# Editing an antibody Fv against a Taylorella Smg homolog

The binder, an antibody Fv, covered a largely helical surface of the Smg protein homolog from Taylorella. That surface combined a short loop, patches of hydrophobic side chains, an exposed lysine and a strip of aspartates.

Target sequence: MFNVLLHIMENYQTPDNCPTVDILYKHLSDAGFCDDEIDDAMDWLMLLTETCEQATDFNHPQSIRAFTDREFRHIGVEGIHYLQSLDLQGALPPYVREVVVNYCMAINSEFLNLSSMKVLTLLVLWNQNFPVDKHVIQELLATESVIQYN

Starting Fv: VH: EVQLVQSGAEVKKPGESLKISCKGSGYTFTDYEIGWVRQMPGKGLEWMGDIYAAENMITYSEKFKVQVTISADKSISTAYLQWSSLKASDTAMYYCARTSDGYNFSDVGYFQYWGQGTLVTVSS VL: DIVMTQTPLSLSVTPGQPASISCRSSQSLSRSYGPNSLHWYLQKPGQSPQLLIYKISNRASGVPDRFSGSGSGTDFTLKISRVEAEDVGVYYCSQTFRGKFTFGQGTKVEIK

Folding the sequences together gives this model.
């Protein structure tokens, strides 16, 4: 499913440029993705839309983001470390960070690993109309090439 | 105002060819799919297929895949349904319909606007 | 392919009384985008079909609020809180899944 999500972000600059689910399905099928991969990717995109609609004011004045025991158990230590590194680098506005955390908490924990969380972060940025082009995708994914990840 | 205007009723014999049309107006033709729906006399609605003219992307129902050809001419905002050899069982009302499909990820395709229908009668 | 089964196939209603039409899919529509793929159409006598309800519960433009849709999974319902003479016709449920469309058999609604 992650290759489907990357393909969508590469081919549609913003969510408003996405066709409807039916046309998008046909494009992804023609690109050679199987039905189950497409279905799973669509489930993730719809969940993102719901998560963003449910987002409320998370405007905390300049505080470091503390993670709860529940967030640690669900996301895992490696995932929390990734989110903390993004926070320390100032890579995300605080409201975008909170959308990423909420999205991770809505996803089944068995799908959360470092690779999937990078894709989730890109999806949130894309959904929030931040430019996510092929160069940005390659750079975000490449930041792990220096860090040993299996 | 969105309108779909179909070609007039047809009376044909088995074995003849036929091409019926659906002209869209009041919207950007290439932003949406046009679907074709059959209604046999006294029966329900059957989806036959659709076309996304912007990309010449055609989807057929398995039932109709080898029976008809769907096409479009973007320059005149017109979709077509075509038979190479009509059968008596092709006697039906044929509707075109425009989907809600466009560049809007949150929409799921449904038939928002319908043509008036084209009655095709194939008598043996 | 998904098969849509409507119940009842025919319904005779006293004006002003409620009516309910069921639509059952052969596969669950409970995936995130699946529940949004169920739609309702009305074909009045001698007319083309017209969109009534889209994405389970959203009324099309100009559709009175006495019409409501609900459901999830395999079971969906169209309700008319008070049937009027103009509501006669054949009601079709339809689903869109993986770029393909399917209609139910239709439910004919008549006034007693």
């Amino acid at each position: 499913m992650f290759n489907v999500l990357l393909h969508i972000m590469e081919n549609y600059q913003t969510p408003d440029n996405c066709p409807t689910v039916d046309i998008l399905y046909k494009h992804l099928s023609d690109a050679g993705f199987c039905d189950d991969e497409i279905d799973d990717a669509m489930d993730w995109l719809m969940l993102l839309t719901e998560t963003c609609e449910q987002a409320t004011d998370f405007n905390h004045p300049q505080s470091i983001r503390a993670f709860t025991d529940r967030e640690f158990r669900h996301i895992g230590v490696e995932g929390i470390h990734y989110l903390q590194s993004l926070d320390l680098q100032g890579a995300l506005p605080p409201y975008v960070r909170e959308v990423v955390v909420n999205y991770c908490m809505a996803i089944n924990s068995e799908f959360l690993n470092l690779s999937s969380m990078k894709v989730l972060t890109l999806l949130v940025l894309w959904n929030q109309n931040f430019p996510v082009d092929k160069h940005v995708i390659q750079e975000l994914l490449a930041t792990e090439s220096v860090i040993q990840y299996n | 105002e969105v309108q779909l205007v179909q070609s007039g009723a047809e009376v044909k014999k088995p074995g003849e060819s036929l091409k019926i049309s659906c002209k869209g107006s009041g919207y950007t033709f290439t932003d949406y799919e046009i679907g074709w729906v059959r209604q046999m006399p006294g029966k329900g609605l059957e989806w036959m297929g659709d076309i996304y003219a912007a990309e010449n992307m055609i989807t057929y129902s398995e039932k109709f895949k080898v029976q008809v050809t769907i096409s479009a001419d973007k320059s005149i905002s017109t979709a077509y349904l075509q038979w190479s050899s009509l059968k008596a069982s092709d006697t039906a009302m044929y509707y075109c319909a425009r989907t809600s499909d466009g560049y809007n990820f949150s929409d799921v395709g449904y038939f928002q606007y319908w043509g008036q229908g084209t009655l095709v009668t194939v008598s043996s | 392919d998904i098969v849509m089964t409507q119940t009842p196939l025919s319904l005779s209603v006293t004006p002003g009384q409620p009516a309910s039409i069921s639509c059952r899919s052969s596969q669950s529509l409970s995936r995130s985008y699946g529940p949004n793929s169920l739609h309702w159409y009305l074909q009045k006598p001698g007319q083309s079909p017209q969109l009534l309800i889209y994405k389970i519960s959203n009324r099309a433009s100009g559709v009175p609020d006495r019409f409501s849709g609900s459901g999830s999974g395999t079971d969906f319902t169209l309700k008319i809180s008070r049937v009027e003479a103009e509501d006669v016709g054949v009601y079709y449920c339809s689903q869109t899944f993986r770029g393909k469309f399917t209609f139910g058999q239709g439910t004919k609604v008549e006034i007693k």

All structures and binding outcomes here were computed, with no measured affinities behind them. Binder residues carry HC or LC for the heavy or light chain, target residues carry no prefix, and numbering runs sequentially along each chain.

In the starting model, HC E33 and HC D50 formed salt bridges with K26, while HC Y52 lay against I23. CDR-H3 followed the target loop from C18 to T20 and reached toward L45 and M46. The light chain faced the acidic strip between D35 and D43.

## HC F105Y

With HC F105Y included, the binder was predicted to outbind the starting design. The phenylalanine, in CDR-H3, had rested among C18, L24, L45 and M46. The tyrosine kept C18 and L45, exchanged the others for P15 and W126, and hydrogen-bonded to T49 and N127. Its backbone also paired with that of P19.

The site probably suited an aromatic ring with a polar tip, which could cover hydrophobic surface while reaching hydrogen-bonding partners. This candidate became the incumbent, the best design so far and the base for further edits.

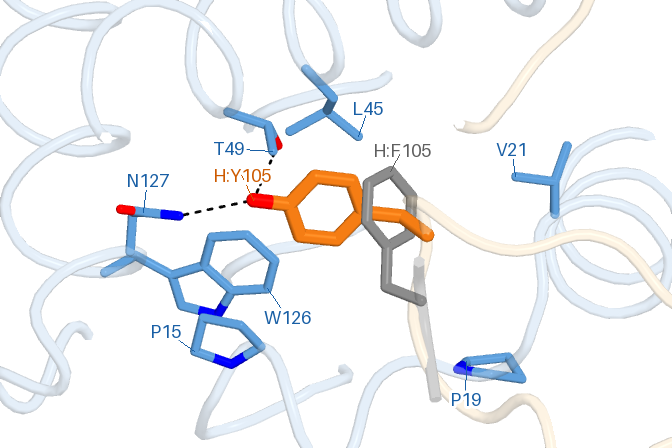
HC F105Y among P15, P19, V21, L45, T49, W126 and N127, with the old side chain gray, the new one orange and target residues blue. Dashes in these pictures mark polar contacts in a single prediction; a bond that most other predictions lack is treated as absent in the text.

## HC S106M/LC G34S

The HC S106M/LC G34S candidate was set against the incumbent, and its predicted binding was superior. HC S106 had only grazed V21, M46 and T49, whereas the longer methionine settled against M46 and T49. In CDR-L1, LC G34S traded a marginal contact with M46 for one with V21.

Elsewhere, the LC G99 backbone gained a hydrogen bond to D22, while HC Y105 lost its bond to N127 and LC R31 its salt bridges to D40 and D43. Added packing near M46 may have helped, but neither edit was tested alone. Both were carried forward.

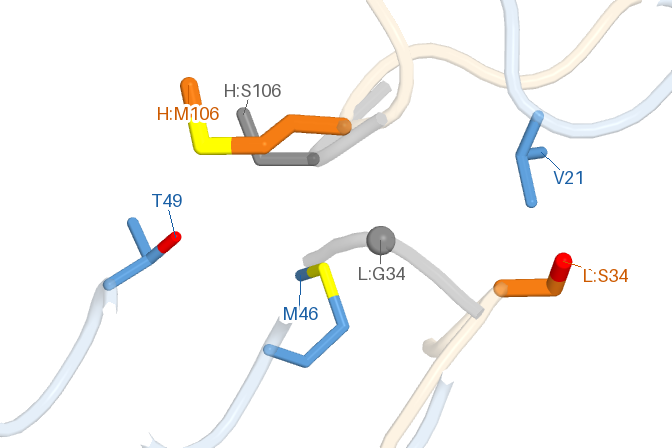
HC S106M and LC G34S with V21, M46 and T49.

## HC Y105R/LC R98Y

With HC Y105R/LC R98Y, predicted binding weakened sharply. In the incumbent, HC Y105 sat against P15, C18, L45 and M46, while LC R98, in CDR-L3, lay along Y25 and formed salt bridges with D35 and D39.

The candidate could not be placed reliably on the target, so its new contacts were unknown. Putting a charge into a mostly hydrophobic site and removing one from an acidic site could each have been costly. Neither edit was kept.

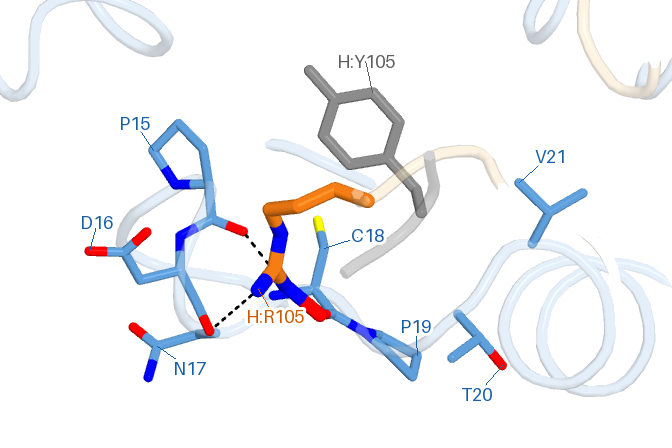
HC Y105R beside the target stretch from P15 to V21.

## HC Y105T

Carrying HC Y105T, the binder was expected to underperform the incumbent. Threonine only skimmed C18 through V21, giving up the tyrosine's packing and its hydrogen bonds to P19 and T49. A hydroxyl was apparently of little use here without the ring's bulk and reach, and the tyrosine stayed.

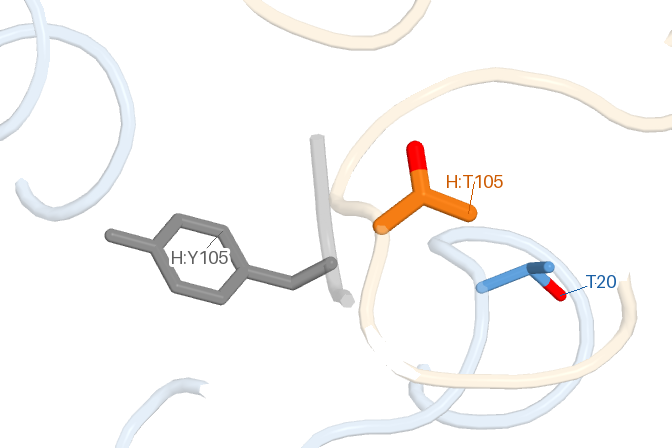
HC Y105T near T20, with the old binder superimposed on the new pose.

## HC E33S

Compared with the incumbent, HC E33S gave inferior computed binding. The CDR-H1 glutamate had both leaned on I23 and paired with the charge of K26. Serine lost the salt bridge and scarcely reached I23. Either loss might have mattered, and this edit, which was dropped, could not separate them.

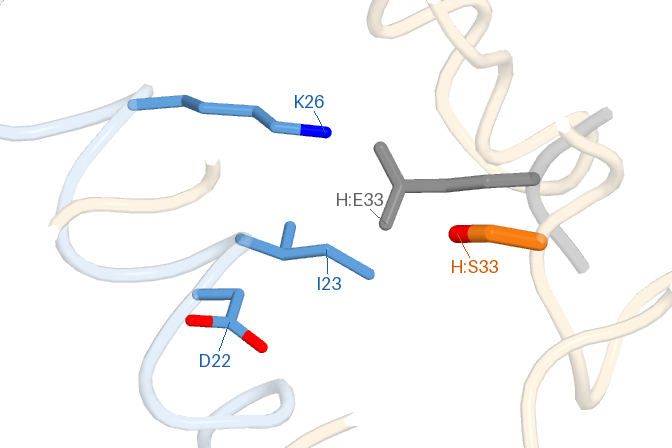
HC E33S beside D22, I23 and K26.

## HC E33Y/Y105W

With HC E33Y/Y105W, modelled binding weakened. HC Y33 maintained contact with I23 but offered K26 no salt bridge. HC W105 lay against C18, L45, M46 and T49 and made backbone hydrogen bonds with P19 and V21, yet lacked the tyrosine's contact with P15 and hydrogen bond to T49.

Both rings found room, so the lost polar interactions were a plausible cause, although the cost could not be assigned to either position. The incumbent stood.

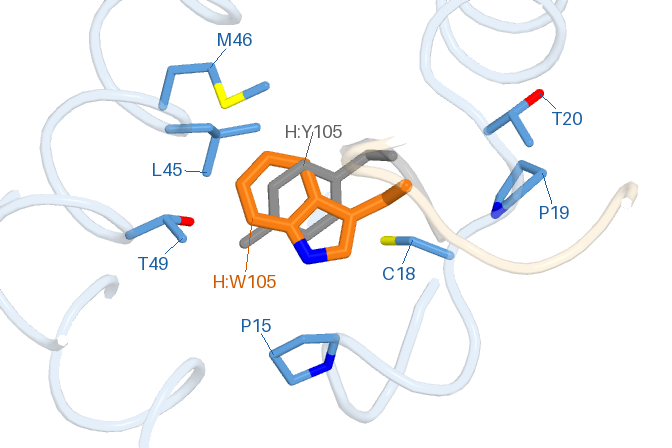
HC Y105W among P15, C18, P19, T20, L45, M46 and T49.

## HC T59Q/HC N104E/LC R98Y

A binder bearing HC T59Q/HC N104E/LC R98Y was predicted to fall far short of the incumbent. HC T59 had hydrogen-bonded to K26, HC N104 had lain loosely along the target loop, and LC R98 had engaged D35 and D39.

No trustworthy model of the new complex emerged. Removing the arginine and adding a glutamate made the binder more negative, probably a poor match for an aspartate-rich surface. All three edits were discarded.

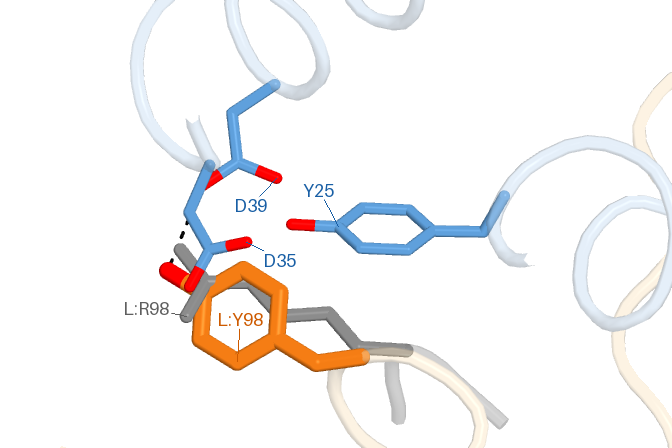
LC R98Y with Y25, D35 and D39.

## HC E33V/LC S32R

The HC E33V/LC S32R candidate was weighed against the incumbent, and their predicted binding was about the same. Valine gave up the K26 salt bridge but, unlike serine, stayed firmly against I23. LC R32 lost the serine's hydrogen bond to D43, stretched across D43, M46 and L47, and formed a salt bridge with E50. LC Y33 lost contact with M46.

Either nonpolar contact with I23 was enough at HC position 33, or the arginine offset a loss there. The incumbent was retained.

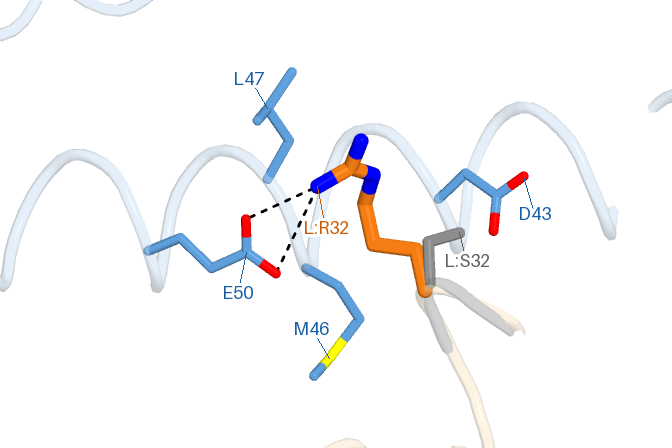
LC S32R with D43, M46, L47 and E50.

## LC S32A

With LC S32A, computed binding held steady. Alanine lacked the serine hydroxyl but still touched D43 and hydrogen-bonded to it through the backbone. LC Y33 gained contact with D43, while contacts from HC M57 to H27, HC M106 to T49 and LC G99 to D22 lapsed. The hydroxyl seemed dispensable, but the edit was not adopted.

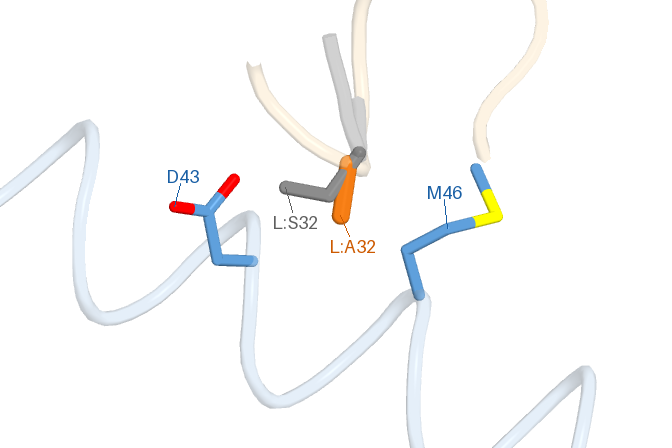
LC S32A beside D43 and M46.

## HC Y103W/LC R98Y

With HC Y103W/LC R98Y included, the binder was expected to trail the incumbent by a wide margin. HC Y103 had made only glancing contact with D16, C18 and T20, in contrast to the salt bridges of LC R98.

The new pose was too uncertain to interpret, and the candidate was set aside. LC R98Y had now accompanied large losses with different partner edits, which implicated the missing arginine without isolating it.

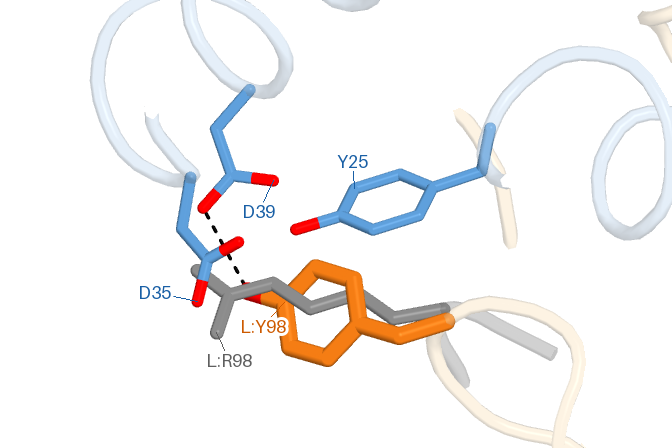
LC R98Y shown against Y25, D35 and D39.

## HC M57V/G102Y/D107K

Set against the incumbent, HC M57V/G102Y/D107K showed inferior predicted binding. In CDR-H2, the methionine had spanned I23, K26 and H27, whereas the shorter valine reached only K26. HC Y102 met P19, where glycine had merely brushed T20. HC K107 preserved the backbone hydrogen bond to V21 despite the reversed charge.

HC N104 and HC Y105 gained hydrogen bonds to C18 and N127, respectively, and LC S32 eased away from D43. Reduced coverage of the helix, loss of glycine's flexibility or the charge reversal could each have contributed. None of the edits was kept.

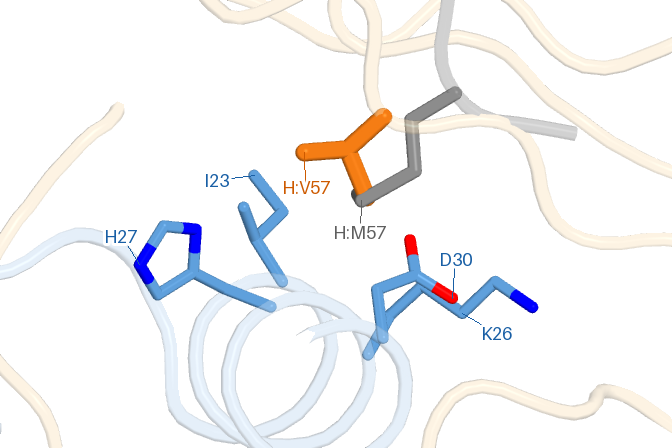
HC M57V with I23, K26, H27 and D30.

## HC Y105L/LC R98S

With HC Y105L/LC R98S, modelled binding fell steeply, and no dependable pose was available to show new contacts. Leucine was hydrophobic but could not reproduce the tyrosine's hydrogen bond to T49, and serine had neither the length to cover Y25 nor a charge for D35 and D39. Both sites had probably suffered, and the incumbent remained.

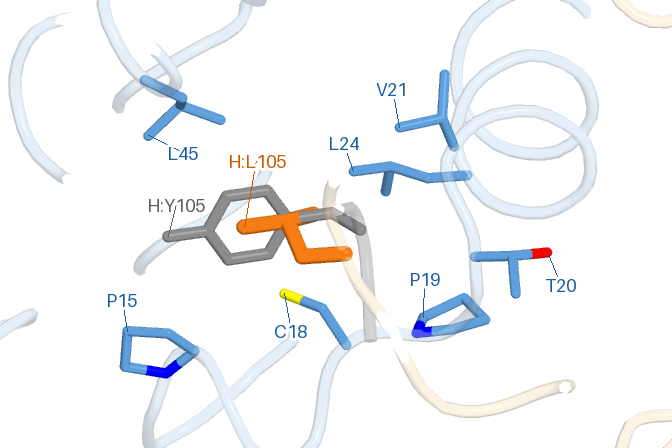
HC Y105L among P15, C18, P19, T20, V21, L24 and L45.

## HC E33V/M57L/M106T

Carrying HC E33V/M57L/M106T, the binder was predicted to outbind the incumbent. Valine again held I23 without a salt bridge to K26. Leucine kept K26 and H27 and exchanged I23 for D30, while threonine retained M46 but released T49.

The LC G99 backbone switched its hydrogen bond from D22 to K26, perhaps compensating for the missing glutamate. HC N104 closed onto C18, while HC T59 lost packing against K26 and LC Y33 against M46. These exchanges did not clearly explain the gain, which belonged to the edits as a set. The candidate became the incumbent.

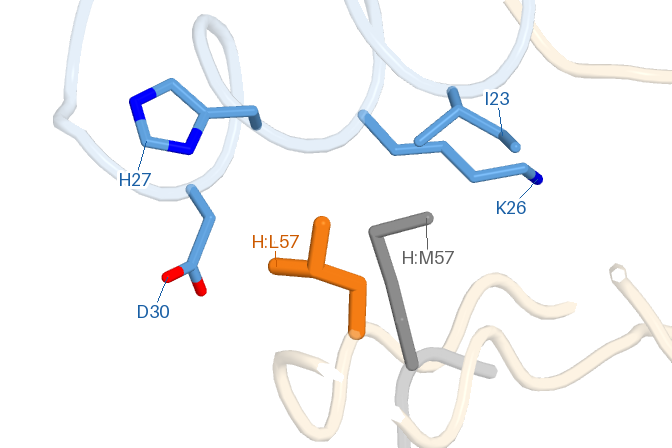
HC M57L with I23, K26, H27 and D30.

## HC G102A

The HC G102A candidate was compared with this new incumbent, and its computed binding was inferior. Glycine had hardly touched T20, whereas alanine formed a backbone hydrogen bond with it, and HC E55 gained a bond to Y12. However, HC Y103 lost its hold on D16, and HC T59 traded its hydrogen bond to K26 for simple contact.

The added methyl group may have restricted CDR-H3 and shifted how the heavy chain sat. The glycine stayed.

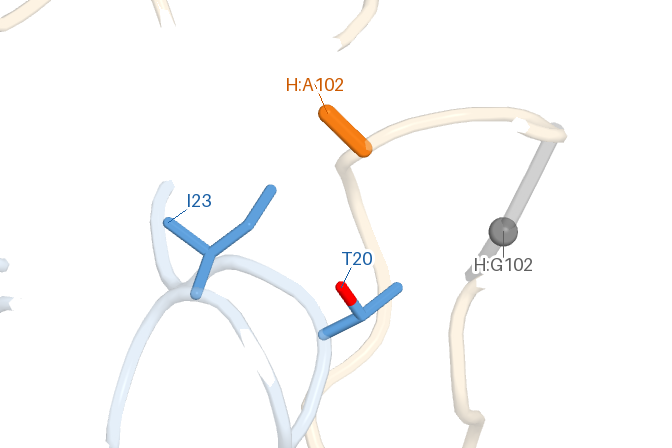
HC G102A near T20 and I23, with the old binder superimposed on the new pose.

## The best design: HC E33V/M57L/F105Y/S106T with LC G34S

The highest-ranked design came from the HC E33V/M57L/M106T candidate, which also inherited HC F105Y and LC G34S. Its predicted binding was far better than that of the start, although the modelled interface was only moderately certain.

Final Fv: VH: EVQLVQSGAEVKKPGESLKISCKGSGYTFTDYVIGWVRQMPGKGLEWMGDIYAAENLITYSEKFKVQVTISADKSISTAYLQWSSLKASDTAMYYCARTSDGYNYTDVGYFQYWGQGTLVTVSS VL: DIVMTQTPLSLSVTPGQPASISCRSSQSLSRSYSPNSLHWYLQKPGQSPQLLIYKISNRASGVPDRFSGSGSGTDFTLKISRVEAEDVGVYYCSQTFRGKFTFGQGTKVEIK

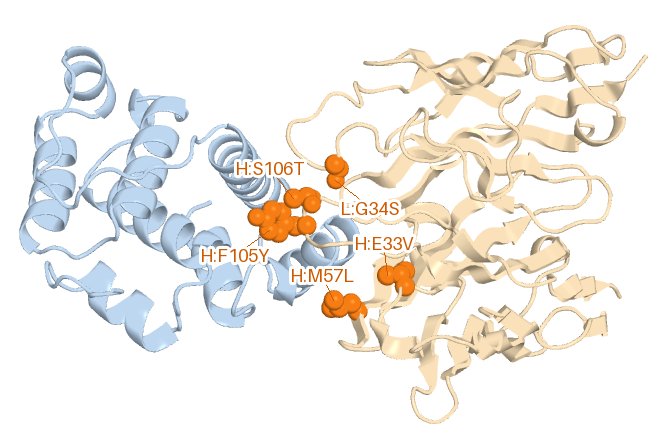
The final complex, with the target pale blue, the binder pale orange and side chains that differ from the start as orange spheres.

## What this target wanted from a binder

The predictions favored tyrosine at HC position 105, with its ring among P15, C18, L45 and M46 and its hydroxyl within reach of T49. They also favored keeping the long, positive LC R98 opposite D35 and D39. Every candidate lacking it fared far worse, though each carried other edits.

Along the helix bearing I23 and K26, the favored combination was valine at HC position 33 and leucine at HC position 57, with HC D50 and HC T59 supplying polar partners for the lysine. Methionine or threonine at HC position 106 could cover M46, and LC position 32 appeared tolerant. HC Y52 against I23 and LC Y33 against V21, D39 and M42 also contributed to the modelled interface, but were never varied.

The predictions argued against small polar side chains at HC positions 33 and 105, against replacing the glycine at HC position 102, and most strongly against combinations that took the arginine away from the acidic strip.